Side-chain replacements in a nanobody directed at a YafQ family toxin

A phenylalanine on a helix, with a tryptophan and a tyrosine nearby, marked the site studied on the target, a bacterial YafQ family toxin of a type II toxin-antitoxin system. The binder was a nanobody (VHH). Nothing was measured experimentally: all structures and binding effects were computed predictions.

Target sequence: MLNLNWSSKYKKDFKNCIKRNYDLSLIETVINTLRIPEPLPAKYYNHLLQGDYKGCQECHIAPDWLLIYQVFDNELYLIRTGTHSDLFE

Starting nanobody sequence: QWQLVESGGGLVQAGGSLRLSCTASGFTVSSYIMGWYRQTAGNEREWVALITRYGLPAYADSVKGRFTISRDNAKNTVYLQMNSLKPEDTAVYYCTASERFRANRIDGYWGQGTPVTVSS

A model of the two together, with the target as the first chain:
């Protein structure tokens, strides 16, 4: 499994998800799936990002709940999470 | 078969510290989202802290910077270190374990609670 790490912005985003009463099991399921170095199931709609997030990927945890992450050198790095508005203004 | 046992509550003066312990049996704490809630008389239970399966802690605004949640997998125990205690922290504190977590509702397992009284 990939090693897991996260950004300081991810920590703040995660607290916001708690405040919004999101089901935290959904994001943990996605993270556990991503830690297996295999293609992500299509239901998560992952794709590469451009612009300010060039080099990162995005996937969908639930409707209007996104995870921005990066896989590099046997590490899964959690960058940001939240709504499209939170992440893209 | 599932059991959560809280301990470490008691009477403490404002500004003091307490460490609550929650030992699980029948399941492994690292397999669940572990948390702490508290309840004052006549009020709904309030989320205090959680630790995710992968070890990321989070805290309610009212306790951030004063409380620290931690997990000792070898002892199958979760802790809540409570520093700089205030009279408004007076409550019964409950340890929780859940597969699914929402801050305003939890469908998991709860301990019996440990009372904490902070006197001025």
């Amino acid at each position: 499994m990939l090693n897991l790490n996260w950004s300081s912005k991810y920590k703040k985003d995660f607290k916001n998800c708690i405040k919004r009463n999101y089901d935290l099991s959904l994001i943990e399921t996605v993270i556990n799936t991503l830690r297996i170095p295999e293609p992500l199931p299509a239901k998560y709609y992952n794709h590469l990002l451009q612009g300010d997030y060039k080099g990162c990927q995005e996937c969908h945890i639930a409707p209007d709940w996104l995870l921005i992450y990066q896989v590099f050198d046997n590490e899964l790095y959690l960058i940001r999470t939240g709504t499209h508005s939170d992440l893209f203004e | 078969q599932w059991q959560l046992v809280e301990s470490g509550g008691g009477l403490v003066q404002a500004g003091g510290s307490l460490r609550l312990s929650c030992t699980a049996s029948g399941f492994t704490v690292s397999s669940y989202i572990m948390g702490w809630y508290r309840q004052t008389a006549g009020n709904e239970r309030e989320w205090v802290a959680l630790i995710t399966r992968y070890g990321l802690p989070a805290y309610a605004d009212s306790v951030k910077g004063r409380f620290t949640i931690s997990r000792d997998n070898a002892k199958n125990t979760v802790y809540l270190q409570m520093n700089s205690l205030k009279p408004e922290d007076t409550a019964v504190y409950y340890c929780t374990a859940s597969e699914r977590f929402r801050a305003n509702r939890i469908d998991g397992y709860w301990g019996q609670g440990t009372p904490v009284t902070v006197s001025s």

Residues were numbered sequentially along each chain, not by an antibody scheme. In the starting model, the binder's CDR2 loop lay across target Trp6, Tyr10 and Phe14 and reached Glu28, while CDR3 followed the target from Asn21 to Ser25. Each trial altered the current lead, the best binder design up to that point, and replacements were carried forward only where stated.

Trial 1. Leu50→Asp changed a CDR2 residue that rested against target Phe14 and Ile18. In this variant, predicted recognition of the target was far poorer. No reliable binding arrangement emerged, probably because burying a carboxylate against nonpolar side chains is costly.

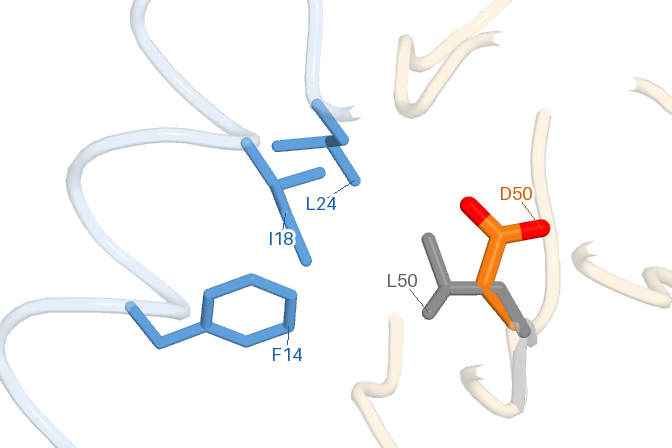
Leu50→Asp, overlaid on the earlier design's pose, with the old side chain gray, the new one orange and target Phe14, Ile18 and Leu24 blue. Dashes in these pictures mark polar contacts in a single prediction; the discussion ignores those that don't recur across predictions.

Trial 2. Tyr54→Glu in CDR2 was paired with Arg102→Ser in CDR3. The tyrosine had touched target Leu4, Trp6, Glu28 and Ile31 and hydrogen-bonded to Tyr10; the arginine had touched target Asp23 and bonded to the Asn21 backbone. The computed effect on binding was negative. Glu54 bonded to target Asn32 but lost Trp6, Tyr10 and Ile31 and brought like charge near Glu28, while Ser102 bonded to Asn21. Either replacement could have been responsible.

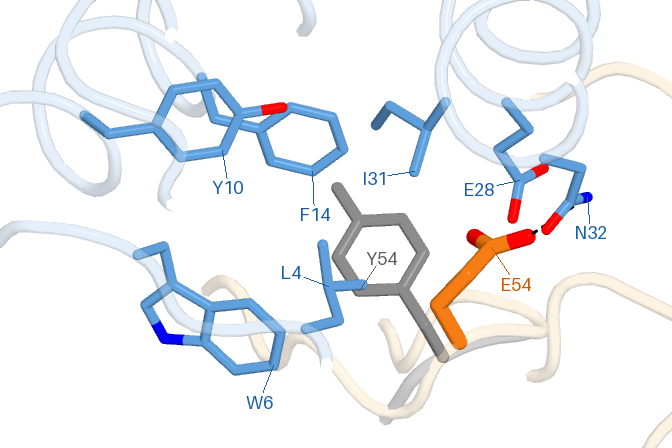
Tyr54→Glu among target Leu4, Trp6, Tyr10, Glu28, Ile31 and Asn32.

Trial 3. Arg100→Ser shortened a CDR3 side chain that touched target Ser25 and formed a salt bridge with Asp23. The variant was expected to bind about as well as the current lead and was not adopted. Ser100 hydrogen-bonded to target Asp23, which may have compensated for the lost ion pair.

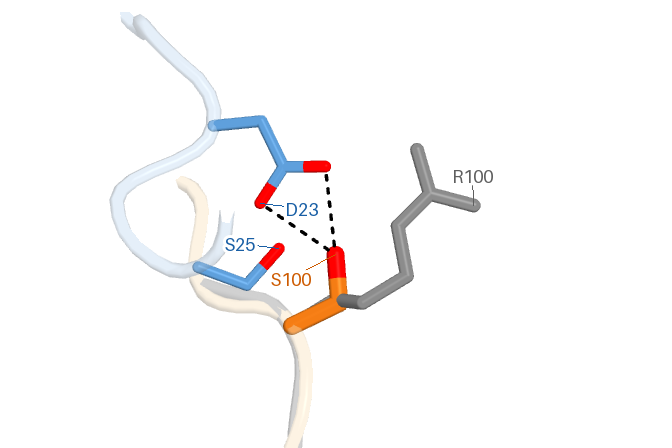
Arg100→Ser beside target Asp23 and Ser25.

Trial 4. Thr52→Val and Asn104→Thr altered a CDR2 residue lying against target Phe14 and Glu28 and a CDR3 residue whose backbone bonded to target Asn21. With both acquired, the complex was predicted to be more stable, and the variant became the current lead. Val52 kept the same neighbours, Thr104 added a side-chain hydrogen bond to Asn21, and binder Leu50 reached target Leu24. The new bond, a less polar surface against Phe14, or both may have helped.

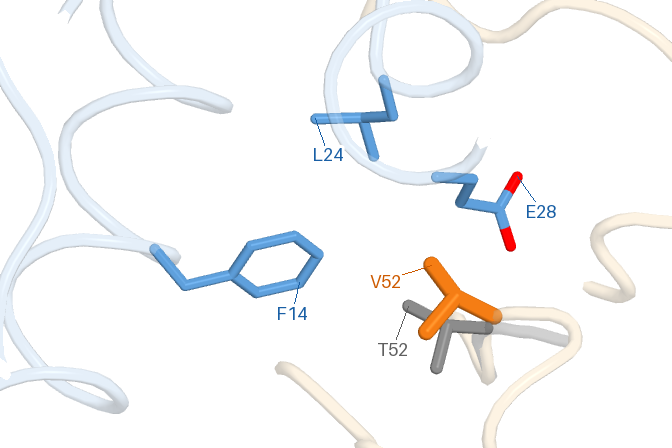
Thr52→Val with target Phe14, Leu24 and Glu28.

Trial 5. Pro57→Thr changed a CDR2 residue with no persistent target contact, and Glu99→Gln a CDR3 residue that only grazed target Ser25. Modelled recognition of the target was better, and both replacements entered the current lead. Thr57 merely brushed target Lys11, Gln99 stayed marginal, and some packing on target Lys11, Leu24 and Glu28 disappeared elsewhere. The contacts did not explain the gain.

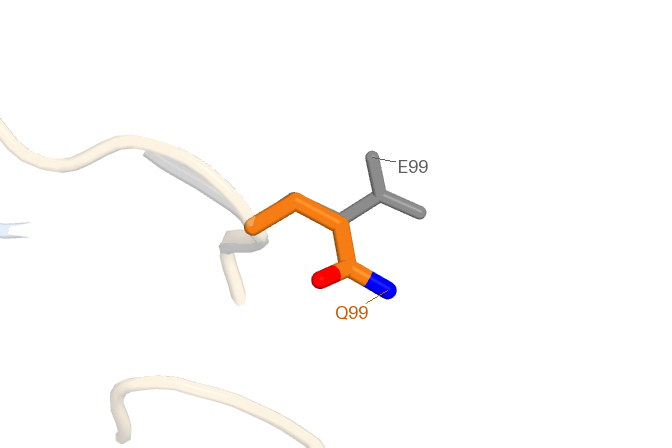
Glu99→Gln, with no target residue near enough to be drawn.

Trial 6. Arg102→Asn replaced a side chain that lay along target Asn21 and Asp23 and bonded to the Asn21 backbone. The predicted effect on binding was negative. Asn102 scarcely reached Asn21, suggesting that it was too short to reproduce the arginine's contacts.

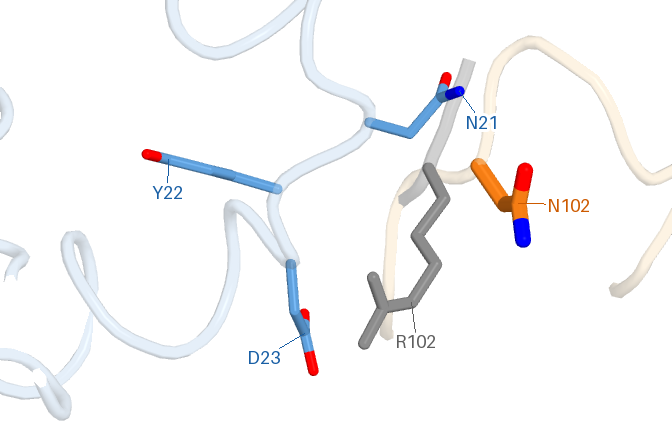
Arg102→Asn near target Asn21, Tyr22 and Asp23.

Trial 7. Tyr59→Phe in CDR2 accompanied Phe101→Leu in CDR3. The tyrosine's backbone had bonded to target Lys15; the phenylalanine had rested on target Leu24 and shared a main-chain hydrogen bond with it. The variant was expected to bind far less avidly than the current lead. The backbone bonds survived, but Leu101 no longer lay against Leu24, a plausible cause that could not be separated from the change at position 59.

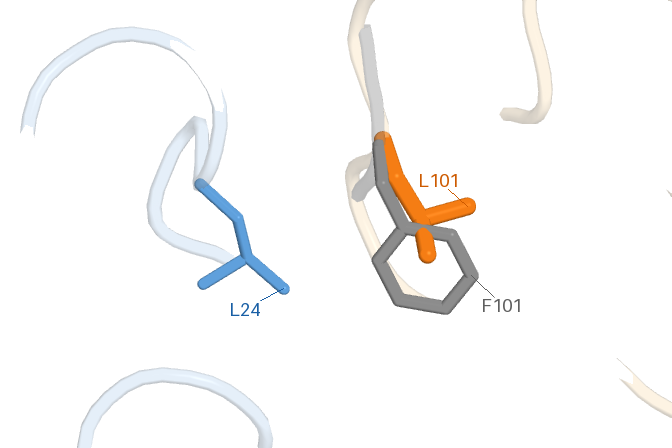
Phe101→Leu beside target Leu24.

Trial 8. Arg53→Tyr in CDR2 was combined with Thr104→His. The arginine had held target Glu28 by a salt bridge and a backbone hydrogen bond, and the threonine had bonded to target Asn21. With these replacements, the modelled complex was far less stable. Tyr53 still touched Glu28 but bonded to target Asn32 instead, and His104 lacked the side-chain bond to Asn21. Losing either polar partnership may have mattered.

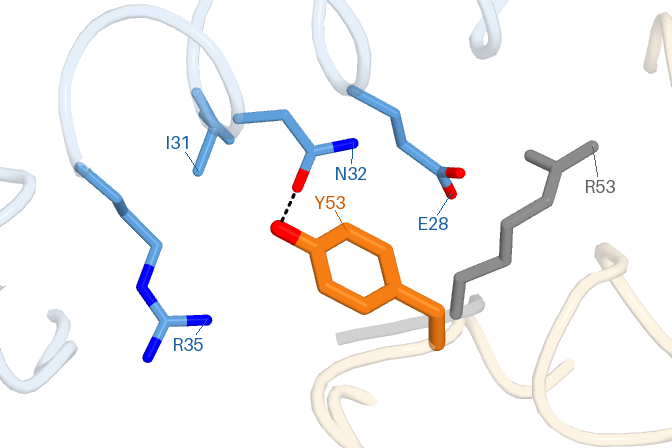
Arg53→Tyr with target Glu28, Ile31, Asn32 and Arg35.

Trial 9. Tyr54→Asp replaced the ring that sat among target Leu4, Trp6, Glu28 and Ile31 and bonded to Tyr10. In this variant, predicted recognition was far poorer. Asp54 kept only Leu4 of those neighbours and formed a salt bridge with target Arg35. The ion pair apparently could not substitute for an aromatic ring on this largely nonpolar patch, consistent with trial 2.

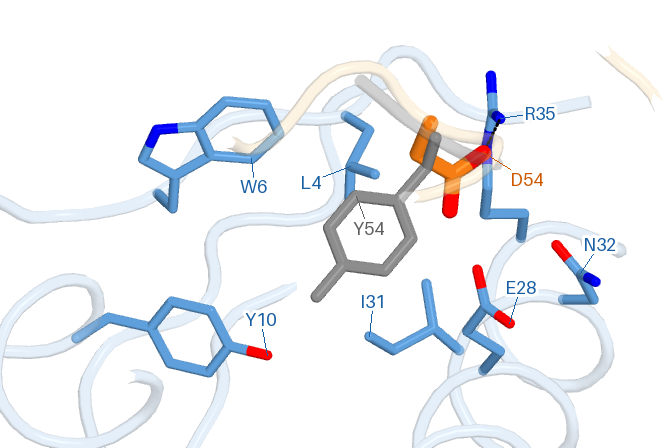
Tyr54→Asp among target Leu4, Trp6, Tyr10, Glu28, Ile31 and Arg35.

Trial 10. Arg102→Ser, now alone, replaced the arginine spanning target Asn21 and Asp23. Its computed effect on binding was negative. Ser102 bonded to Asn21 but missed Asp23, and binder Phe101 lost its main-chain bond to target Leu24. The arginine may therefore have helped to seat the surrounding loop.

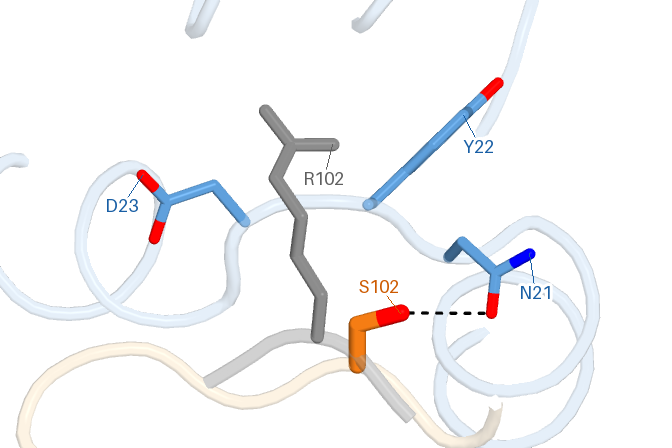
Arg102→Ser near target Asn21, Tyr22 and Asp23.

Trial 11. Arg102→Tyr put a ring in place of the same arginine, with its bond to the target's Asn21 backbone. The variant was predicted to bind less avidly than the current lead. Tyr102 covered target Asn21, Tyr22 and Asp23 without making that bond, so bulk alone seemed insufficient.

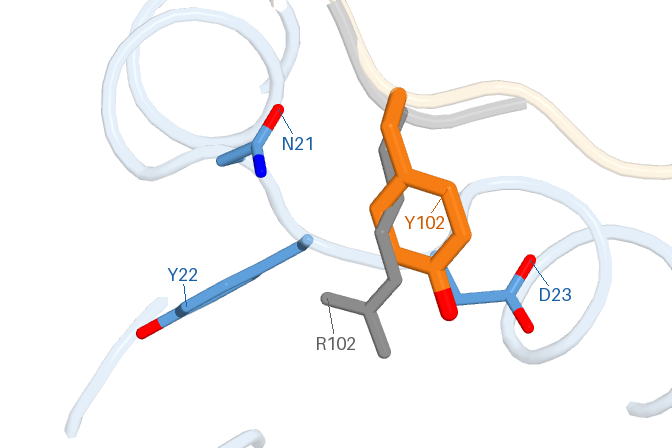
Arg102→Tyr with target Asn21, Tyr22 and Asp23.

Trial 12. Phe101→Lys and Arg102→Leu changed neighbours that engaged, respectively, target Leu24 and target Asn21 and Asp23. With both in place, the complex was expected to be about as stable as before, and the current lead was retained. Lys101 met target Asn21 and Tyr22, Leu102 reached Ile18, and binder Arg100 took over the main-chain bond to Leu24. CDR3 appeared to have shifted into a comparably favourable arrangement.

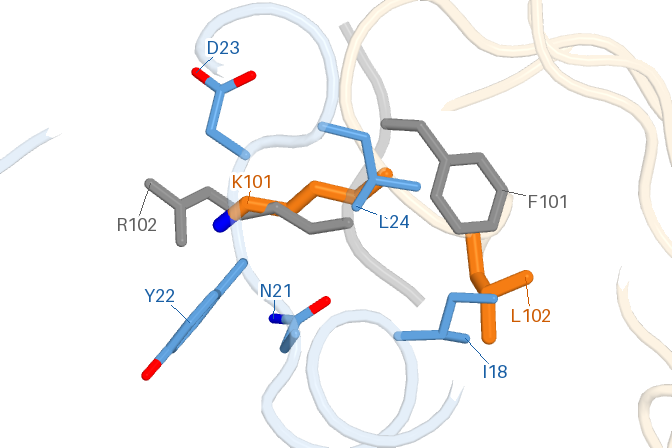
Phe101→Lys and Arg102→Leu with target Ile18, Asn21, Tyr22, Asp23 and Leu24.

Trial 13. Ile33→His altered a CDR1 residue that leaned on target Glu28. Modelled recognition of the target was far poorer. His33 hydrogen-bonded to Glu28, but binder Arg53 and Tyr59 lost their backbone bonds to the target, and Arg100 its salt bridge. Accommodating the polar ring may have displaced the other loops.

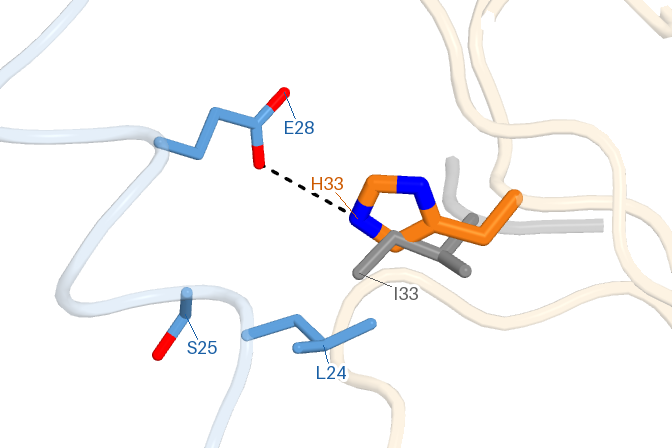
Ile33→His near target Leu24, Ser25 and Glu28.

Trial 14. Phe101→Val reduced the side chain resting on target Leu24. The predicted effect on binding was strongly negative. Val101 kept both the packing and the main-chain bond, but binder Arg102 lost its bond to the target's Asn21 backbone. Altered loop geometry was a possible cause, although the contacts hardly accounted for so large a loss.

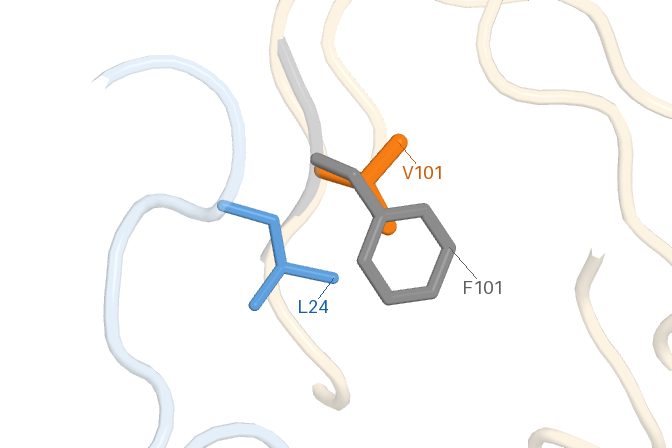
Phe101→Val beside target Leu24.

Trial 15. Val52→Thr and Arg100→Ser replaced the valine against target Phe14 and the arginine paired with target Asp23. The variant was expected to bind less avidly than the current lead. Thr52 touched Phe14 and Glu28 and Ser100 bonded to Asp23, while binder Tyr54 lost target Trp6 and Tyr10. Suspicion fell on the threonine because Arg100→Ser alone had been neutral, albeit in an earlier design.

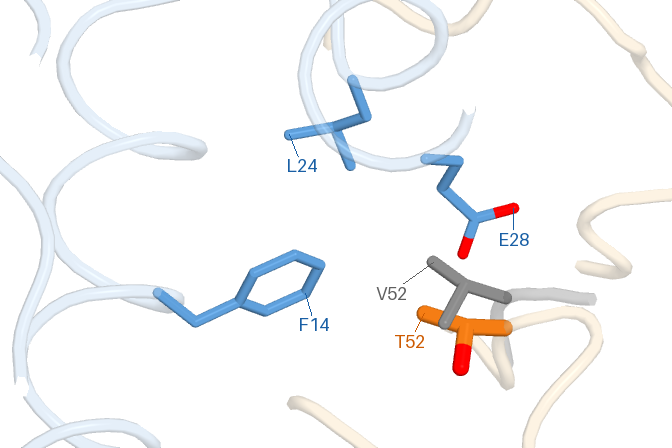
Val52→Thr with target Phe14, Leu24 and Glu28.

Trial 16. Ala103→Leu enlarged a CDR3 residue that engaged the target only through a backbone bond to Asn21. With this replacement, the computed complex was more stable, and the variant became the current lead. Leu103 kept the bond and reached target Ile18, probably burying more nonpolar surface.

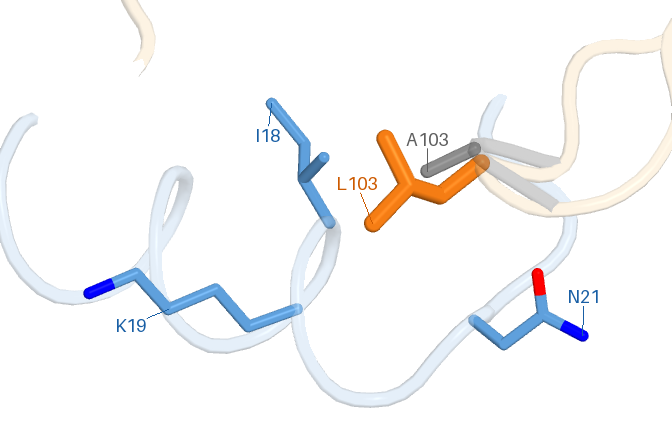
Ala103→Leu near target Ile18, Lys19 and Asn21.

Trial 17. Leu50→Trp and Leu56→His changed CDR2 leucines, the first touching target Ile18 and the second target Trp6, Tyr10 and Phe14. In this variant, predicted recognition was far poorer. The binder could not be placed reliably. Crowding by tryptophan or the polarity of histidine could have spoiled the fit.

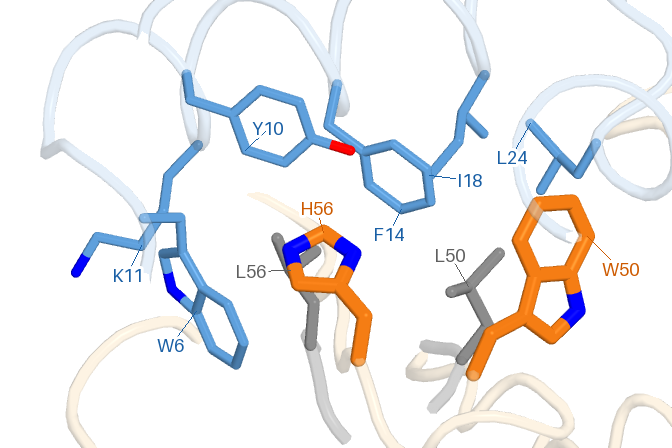
Leu50→Trp and Leu56→His with target Trp6, Tyr10, Phe14 and Ile18.

Trial 18. Leu103→Thr placed a smaller, polar residue where leucine met target Ile18. The modelled effect on binding was strongly negative. Thr103 still touched Ile18 and bonded to target Asn21, but binder Arg102 lost its bond to the Asn21 backbone. Poorer nonpolar coverage or a distorted loop may have contributed.

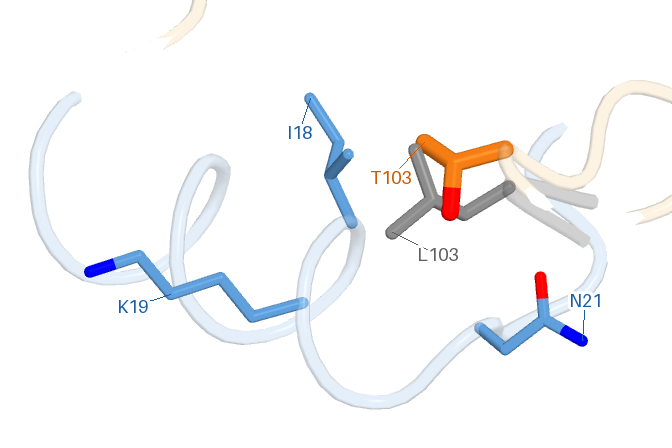
Leu103→Thr near target Ile18, Lys19 and Asn21.

Trial 19. Val52→Thr and Gln99→Glu restored starting residues where valine touched target Phe14 and glutamine skimmed target Ser25. The variant was predicted to bind less avidly than the current lead. Thr52 added contact with target Glu28, and Glu99 remained peripheral. The result fitted a nonpolar preference at position 52, but the restored charge could also have been responsible.

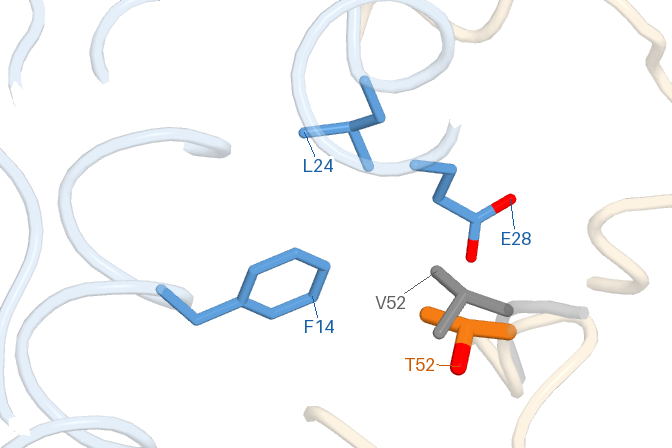
Val52→Thr beside target Phe14, Leu24 and Glu28.

The best design overall came from trial 16 and carried Thr52→Val, Pro57→Thr, Glu99→Gln, Ala103→Leu and Asn104→Thr. Its predicted binding was far better than that of the starting nanobody. Its interface was modelled with confidence and included a hydrogen bond from binder Thr57 to target Lys11.

Final nanobody sequence: QWQLVESGGGLVQAGGSLRLSCTASGFTVSSYIMGWYRQTAGNEREWVALIVRYGLTAYADSVKGRFTISRDNAKNTVYLQMNSLKPEDTAVYYCTASQRFRLTRIDGYWGQGTPVTVSS

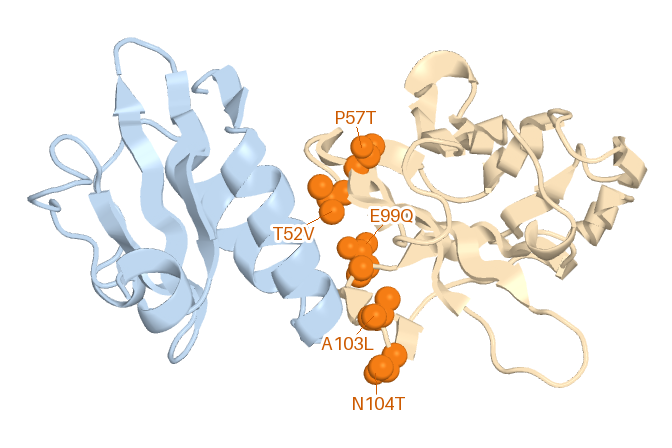
The final complex, with the target pale blue, the binder pale orange and side chains differing from the start as orange spheres.

The predictions favoured a binder that covered the target's nonpolar face with matching side chains: Tyr54 at target Leu4, Trp6, Tyr10 and Ile31, Val52 and Leu56 at Phe14, and Trp47, Leu50 and Leu103 at Ile18. Around this core, they favoured binder Ile33 and Arg53 at target Glu28, Phe101 on Leu24, and Arg102 and Thr104 hydrogen-bonding to Asn21. Support for binder positions 52, 53, 56 and 104, as for Thr57 and Gln99, came only from paired replacements, and Trp47 was never varied. Position 100 tolerated serine in the starting design, and positions 101 and 102 tolerated a joint change that appeared to rearrange the loop.

The predictions disfavoured acidic residues at binder positions 50 and 54, histidine at 33, threonine at 103, and each lone replacement tried at 101 or 102. New hydrogen bonds or salt bridges did not make up for disturbing established contacts. They favoured instead modest additions of packing or hydrogen bonding that left the nonpolar core and the CDR3 backbone bonds in place.